Target, a plasmid stabilization protein from Hyphomicrobiales: MAVAFSPAAVQDLEEIGDYIHTDNPIAAYHVIAELRVRCNRLVDMPRMGVPRPELWAGLRAFPFRRYVVFYTVEGEDVRIERILHGARDIETIFGKEDERPEG

Starting design, a 93-residue minibinder: NEDEEDIEELELLLKIFLEFLKKQEKNPEKLSEKEFEFAIPMFFSLVISFIFIFIIKKPKKPPGLPKKLLEKILEKFPKFFIRESKRLEKENQ

In silico complex, binder last:
């Protein structure tokens, strides 16, 4: 059982860290460390992420703070495909469902 | 600023957990015992976060979409919990 990061996911982590580091280097370290820990725990809980087969066969999405971790499962192995900021990217990725404010 | 980020974070977590519950209701996957045990504190952390933000920290701010999402979760989570608890009990017999 192993967790691997795609090249795109590694770049996503670097961008998240760089963005936060500009304002708060200590916070950047902690957010990246927490993200890595949460990604590693997906091997124990692969079905807690929401299936997203319409985007990619076998793709799942799991939330962490304001990010969404996109991953696939092959056997006992988890591959992290993307890590995206959730407020804007999640609406695009989950399709175009209309989410009314103050409903 | 920090209040807006906390609300956005809570809203995202509520949306995805609700979608998880909806998909488990429609096409249940057979969750491991570890996965079921993880879902319980995840649910309570969402409730506690909602209370902290909208009841304690910002009681005059209307909760809007997070309230609607939480109401749907409160409707669905007990059914999910009961079903999975019974399934796991039978598997342990």
């Amino acid at each position: 059982m192993a967790v691997a990061f795609s090249p795109a996911a590694v770049q996503d982590l670097e961008e998240i860290g760089d963005y936060i580091h500009t304002d708060n280097p200590i916070a950047a370290y902690h957010v990246i460390a927490e993200l890595r820990v949460r990604c590693n725990r997906l091997v124990d809980m692969p079905r807690m992420g929401v299936p997203r087969p319409e985007l990619w066969a076998g793709l799942r999405a799991f939330p962490f703070r304001r990010y969404v971790v996109f991953y696939t499962v092959e056997g006992e192995d988890v591959r992290i495909e993307r890590i995206l900021h959730g407020a804007r990217d999640i609406e695009t990725i989950f399709g175009k469902e209309d989410e009314r404010p103050e409903g | 600023n920090e209040d807006e980020e906390d609300i956005e974070e809570l809203e995202l977590l509520l949306k995805i957990f609700l979608e998880f519950l909806k998909k488990q209701e429609k096409n249940p996957e057979k969750l491991s015992e570890k996965e079921f045990e993880f879902a319980i504190p995840m649910f309570f952390s969402l409730v506690i976060s909602f209370i902290f933000i909208f009841i304690i920290k910002k009681p005059k701010k209307p909760p809007g979409l997070p309230k609607k999402l939480l109401e749907k979760i409160l409707e669905k989570f007990p059914k999910f919990f009961i079903r999975e608890s019974k399934r796991l009990e039978k598997e342990n017999q």

The site had a nonpolar center, formed by target Met45, Met48, Val50, Phe62, Pro63 and Val68, bordered by Arg47, Arg52, Arg60, Arg65 and Arg66. The binder's first two helices covered the center, while glutamates on those helices and their connecting loop paired with several of the arginines. All structures and binding outcomes here are computed predictions, not measurements.

## Round 1: positions 5, 16 and 65

Applied to the starting design, Glu5 to Leu, Ile16 to Ala and Leu65 to Ala strongly disfavored predicted binding. Glu5 had formed a salt bridge with target Arg66, Ile16 had rested against target Pro63 and Val68, and Leu65 had lacked a regular partner. No reliable complex emerged, plausibly because a charge pair and nonpolar packing were removed together.

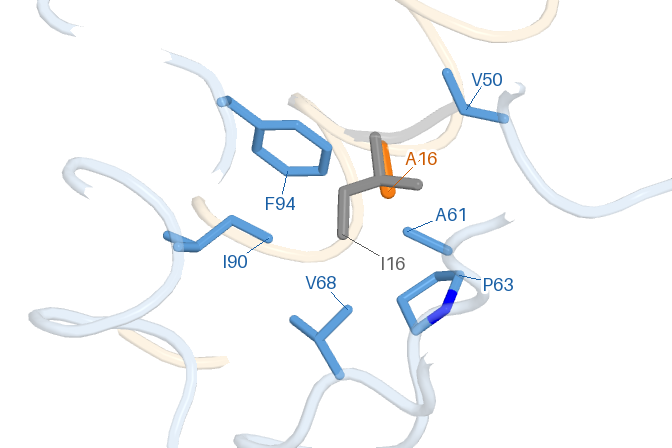
Ile16 to Ala, overlaid on the earlier pose near target Pro63 and Val68, with the old side chain gray, the new one orange and target residues blue. Throughout, dashed lines are the polar contacts of just the one model drawn; the discussion ignores those that don't recur across predictions.

## Round 2: positions 15 and 68

Against the starting design, the variant with Lys15 to Tyr and Lys68 to Tyr lost heavily on predicted affinity. Neither lysine had consistently touched the target, so the contacts did not explain why the binder could no longer be placed reliably.

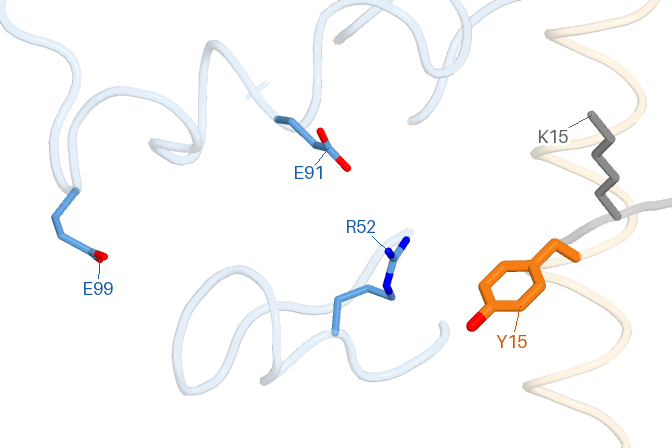
Lys15 to Tyr, with target Arg52, Glu91 and Glu99.

## Round 3: position 15

Lys15 to Ala, made alone, fell far short of the starting design in modeled binding. Again there was no dependable pose. The lysine mattered despite lacking a stable partner, perhaps through longer-range electrostatics or an effect on the binder's own structure.

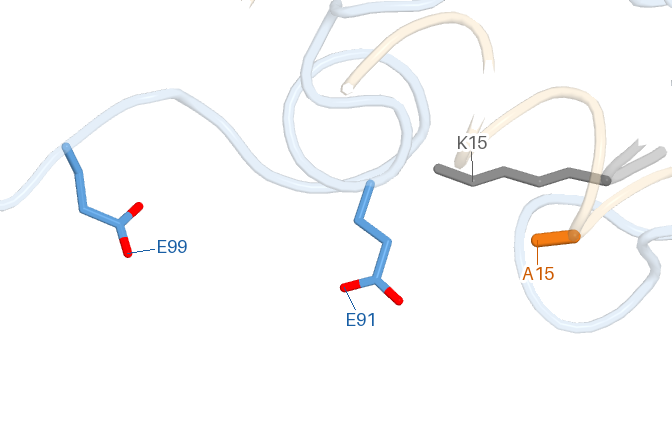
Lys15 to Ala, with target Glu91 and Glu99.

## Round 4: positions 23 and 48

Lys23 to Tyr and Ile48 to Lys were modeled together and appeared to enhance binding, making this variant the current lead. Lys23 had touched target Val50 and hydrogen-bonded to the Pro51 backbone, but sat close to the like charge of target Arg52. Tyr23 lay against that proline, and binder Met42 gained contact with target Phe62. Replacing repulsion with ring packing may have helped, though the substitution at 48, outside the interface, could also have contributed.

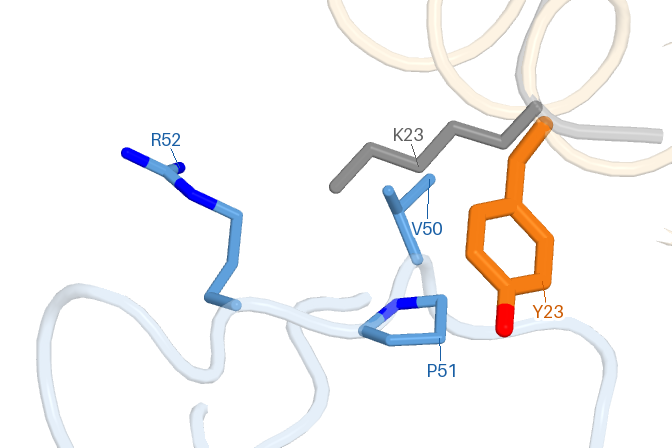
Lys23 to Tyr, beside target Val50, Pro51 and Arg52.

## Round 5: positions 42 and 53

With Met42 to Phe and Ile53 to Leu, the design was predicted to bind far worse than the current lead. Met42 had leaned on target Phe62, while Ile53, also in helix 2, had no lasting contact. A rigid ring may not fit where flexible methionine did, but there was no trustworthy complex to confirm it.

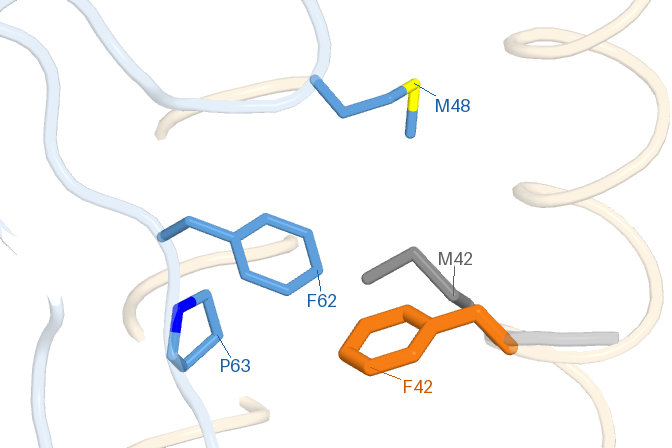
Met42 to Phe, overlaid on the earlier pose near target Met48, Phe62 and Pro63.

## Round 6: positions 16, 37 and 38

The variant with Ile16 to Tyr, Glu37 to Leu and Phe38 to His showed better predicted binding and became the current lead. Tyr16 kept target Pro63 and reached Val50 in place of Val68. His38 retained target Met45 and Met48 but gave up Phe62, and position 37 stayed out of contact. Tyrosine's broad ring may have covered the nonpolar center better, although this round did not isolate it.

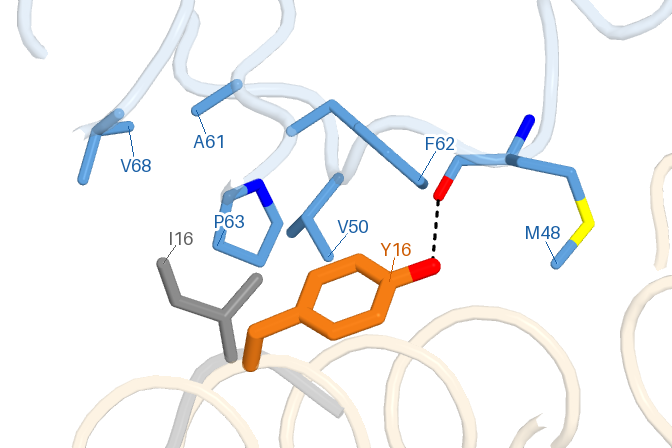
Ile16 to Tyr, among target Val50, Pro63 and Val68.

## Round 7: positions 9, 16 and 39

Applied to the current lead, Glu9 to Asp, Tyr16 to Leu and Ala39 to Phe sharply disfavored computed binding. Glu9 had lain along target Arg65 and paired with Arg66, Tyr16 had covered target Val50 and Pro63, and Ala39 had grazed target Met48. The variant found no convincing pose. Shorter reach at 9 or 16, or crowding at 39, could have been responsible.

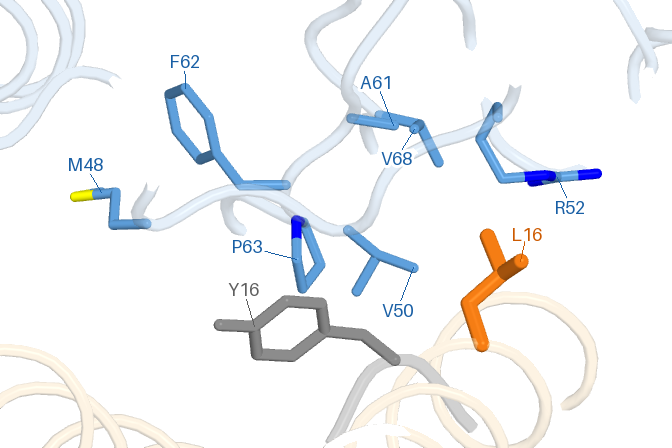
Tyr16 to Leu, near target Val50, Ala61 and Pro63.

## Round 8: positions 1, 33 and 38

The variant with Asn1 to Asp, Glu33 to Leu and His38 to Phe roughly tied the current lead on predicted affinity and was not kept. Phe38 recovered target Phe62 without evident benefit. Positions 1 and 33 had no regular partners before or after.

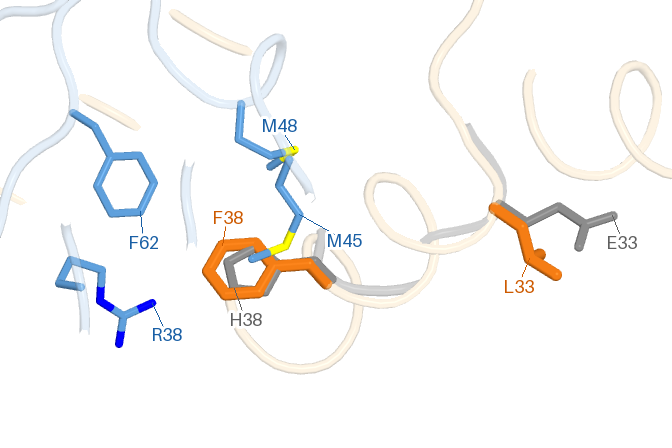
His38 to Phe and Glu33 to Leu, with target Arg38, Met45, Met48 and Phe62.

## Round 9: positions 16 and 30

Tyr16 to Ile with Lys30 to Glu greatly underperformed the current lead in modeled binding. The binder had no reliable placement once it lost both the ring over target Val50 and Pro63 and the loop lysine that brushed target Arg47. A glutamate near an arginine might seem attractive, so simple charge pairing did not explain the result.

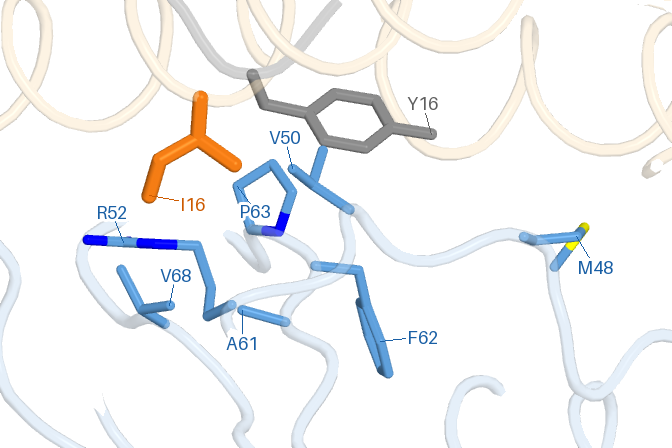
Tyr16 to Ile, near target Val50, Pro63 and Val68.

## Round 10: positions 13 and 16

When modeled, Leu13 to Asn with Tyr16 to Ile appeared to leave binding about the same, and the lead stood. Asn13 exchanged contact with target Pro63 for a hydrogen bond to the Arg65 backbone. Ile16 met target Pro63 and Val68 but not Val50, and binder Glu19 gained a salt bridge with target Arg52. Gains and losses may have canceled.

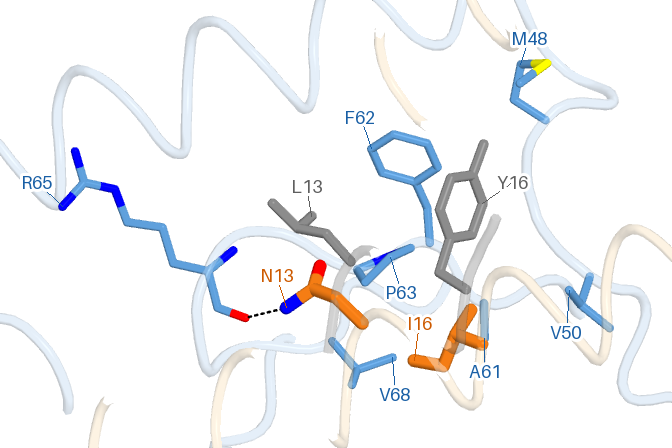
Tyr16 to Ile and Leu13 to Asn, with target Val50, Pro63, Arg65 and Val68.

## Round 11: position 35

With Glu35 to Asp alone, the design was expected to bind worse. Asp35 still touched target Met45, Arg47 and Met48 and hydrogen-bonded to the Arg47 backbone, but the salt bridge to that arginine disappeared. One methylene shorter, aspartate apparently could not reach both the backbone and the charged group.

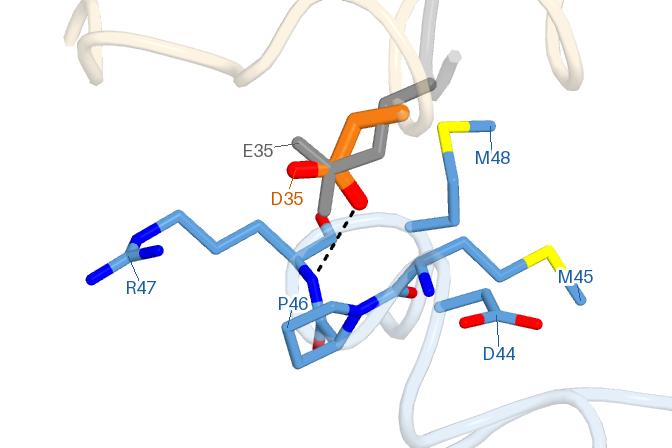
Glu35 to Asp, against target Met45, Arg47 and Met48.

## Round 12: positions 1 and 38

The variant with Asn1 to Asp and His38 to Phe showed essentially unchanged predicted binding and was set aside. Position 1 remained unengaged, Phe38 added target Phe62, and binder Leu13 lost target Pro63. As in round 8, either ring seemed adequate beside the target's methionines.

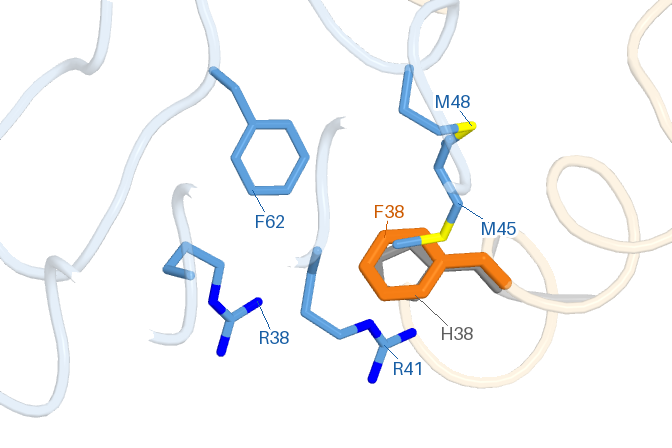
His38 to Phe, beside target Met45, Met48 and Phe62.

## Round 13: positions 6 and 84

Applied to the current lead, Asp6 to Glu and Glu84 to Ile were about neutral for computed binding and were not retained. Neither position held a contact before or after. Binder Glu9 lost its salt bridge with target Arg66, perhaps tolerably because binder Glu5 paired with the same arginine.

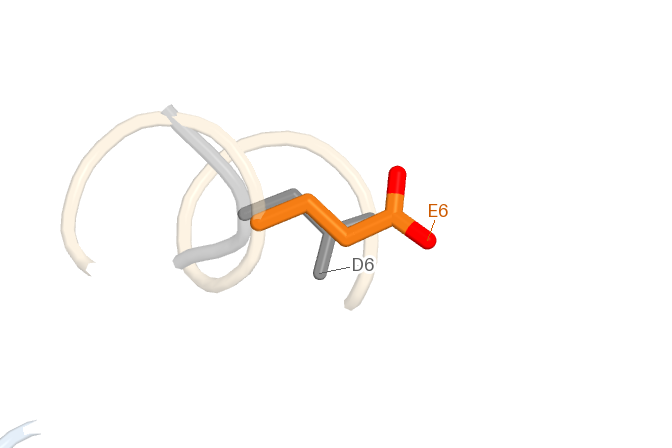
Asp6 to Glu, with no target residue close enough to draw.

## Round 14: positions 13 and 30

Against the current lead, Leu13 to Asn with Lys30 to Glu lost badly on predicted affinity. Asn13 touched target Pro63 and bonded to the Arg65 backbone, but Glu30 left target Arg47 and the binder shifted. Binder Glu29 lost target Arg47 and Arg60, and binder Glu35 lost target Met45. Together with round 9, this cast suspicion on Glu30, whose charge may have unsettled the loop beside Glu29.

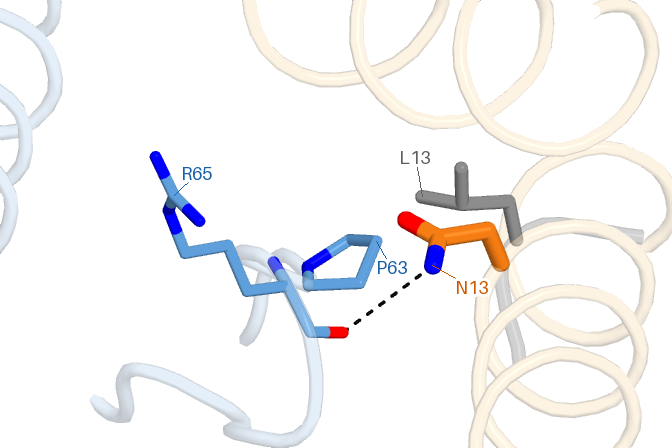
Leu13 to Asn, with target Pro63 and Arg65.

## Round 15: positions 5, 32 and 35

The set of Glu5 to Gln, Ser32 to Tyr and Glu35 to Trp fell far below the current lead in modeled binding. The binder sat differently, with Gln5 bonded to the target Asp44 backbone and Trp35 against target Gly86. Tyr32 lost serine's light touch on target Asp44 and Arg47. Removing the salt bridges to target Arg66 and Arg47 probably helped release the original orientation.

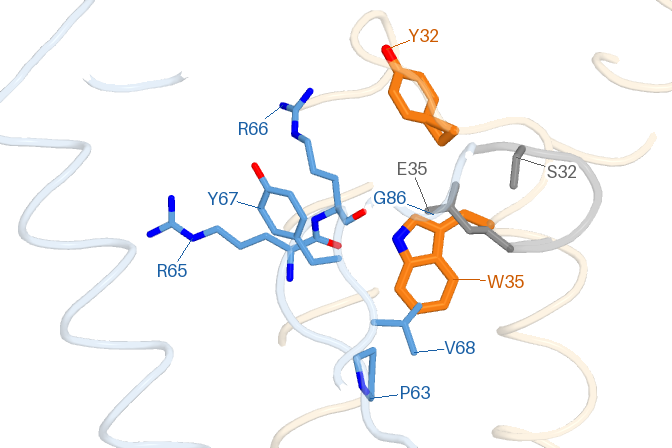
Glu35 to Trp and Ser32 to Tyr, with the old binder overlaid on the new pose near target Arg66, Val68 and Gly86.

## Round 16: positions 16 and 38

Modeled together, Tyr16 to Ile and His38 to Phe appeared to impair binding. Ile16 traded target Val50 for Val68, and Phe38 regained target Phe62. Since Phe38 had been tolerated in rounds 8 and 12, losing the tyrosine was the likelier cause.

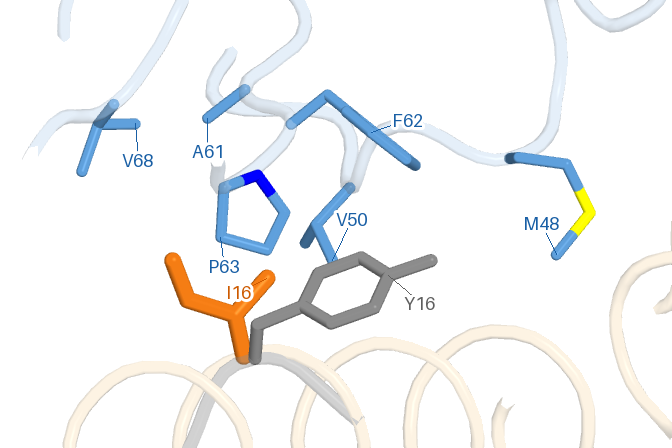
Tyr16 to Ile, among target Val50, Pro63 and Val68.

## Round 17: position 13

With Leu13 to Asn alone, the design was predicted to bind better and became the current lead. Asn13 kept contact with target Pro63 and added a hydrogen bond to the Arg65 backbone, which leucine's side chain cannot make. Binder Asp6 also gained a salt bridge with target Arg66, and binder Met42 reached target Met48. The accompanying substitutions had probably masked this benefit in rounds 10 and 14.

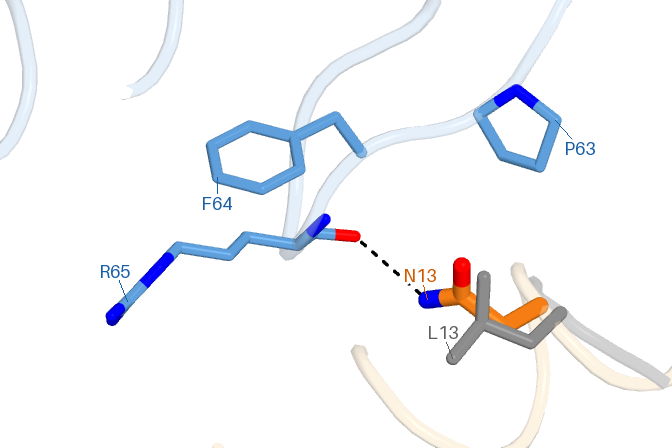
Leu13 to Asn, beside target Pro63, Phe64 and Arg65.

## Round 18: positions 16 and 23

The variant with Tyr16 to Trp and Tyr23 to His showed poorer predicted binding. In the current lead, Tyr16 lay on target Ala61, Pro63 and Val68. Trp16 instead spread over target Met48, Val50, Phe62 and Pro63 and bonded to the Met48 backbone, while His23 stayed on target Pro51. Binder Leu12 gained target Pro63, but binder Glu29 lost a backbone hydrogen bond with target Arg47. Despite tryptophan's wider coverage, either substitution could have caused the decline.

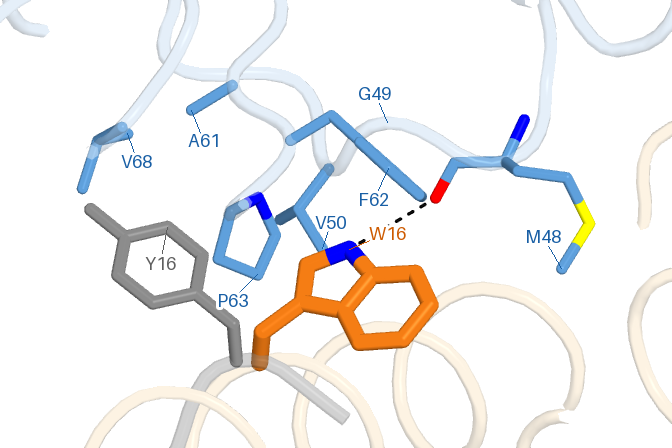
Tyr16 to Trp, with target Met48, Val50, Phe62 and Pro63.

## Round 19: position 16

Applied to the current lead, Tyr16 to Asn strongly disfavored predicted binding. Asn16 touched only target Pro63. Binder His38 gained target Met48, but binder Asn13 lost its hydrogen bond to target Arg65, and binder Met42 lost target Phe62. The small polar side chain probably covered the nonpolar strands too poorly to hold neighboring contacts in place.

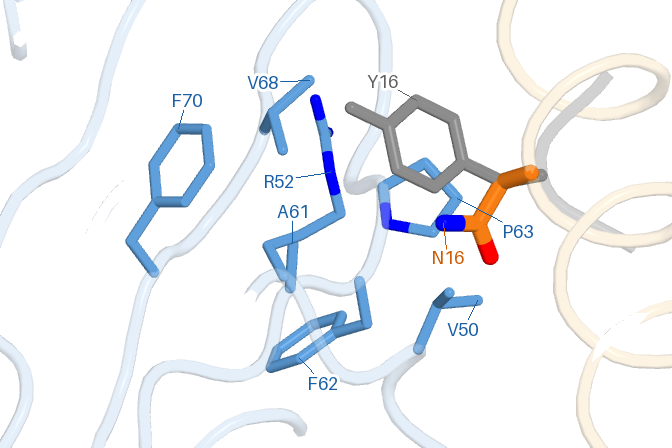
Tyr16 to Asn, near target Ala61, Pro63 and Val68.

## The resulting design

The best design came from round 17 and was predicted to bind far better than the start, with a confidently modeled interface. It carried Leu13 to Asn, Ile16 to Tyr, Lys23 to Tyr, Glu37 to Leu, Phe38 to His and Ile48 to Lys.

Final sequence: NEDEEDIEELELNLKYFLEFLKYQEKNPEKLSEKEFLHAIPMFFSLVKSFIFIFIIKKPKKPPGLPKKLLEKILEKFPKFFIRESKRLEKENQ

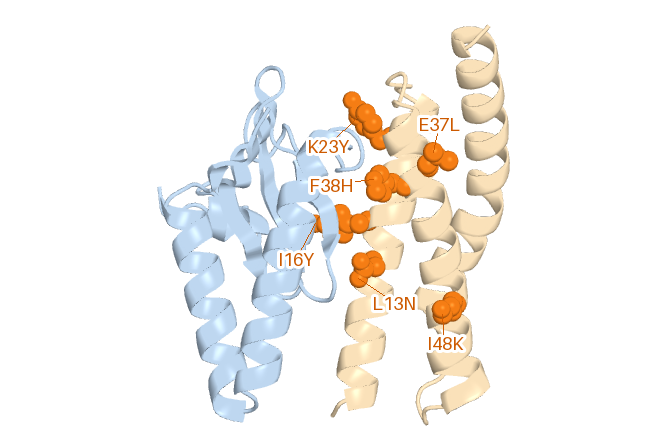
The whole final complex, with the target pale blue, the binder pale orange and side chains that differ from the start as orange spheres.

## What the target wants

At the center, the predictions favored tyrosine at binder position 16 over target Pro63, with binder Leu12, Phe20 and Met42 supplying further nonpolar contact. Histidine or phenylalanine served at 38. At the edges, they favored asparagine at 13 for the target Arg65 backbone and, less certainly, tyrosine at 23 against target Pro51.

The favored designs met the target's arginines with acids: binder Glu5, Asp6 and Glu9 at Arg66, binder Glu29 at Arg60, and binder Glu35, which needed its full length, at Arg47. Binder Lys34 paired with target Asp44 in the final model.

Single substitutions argued against alanine in place of Lys15, asparagine at 16 and aspartate at 35. Combined substitutions cast doubt on glutamate at 30 and, more weakly, on phenylalanine at 42 and aliphatic residues or tryptophan at 16. Overall, the predictions favored keeping binder Lys15 and Lys30 while building around Asn13, Tyr16 and Glu35.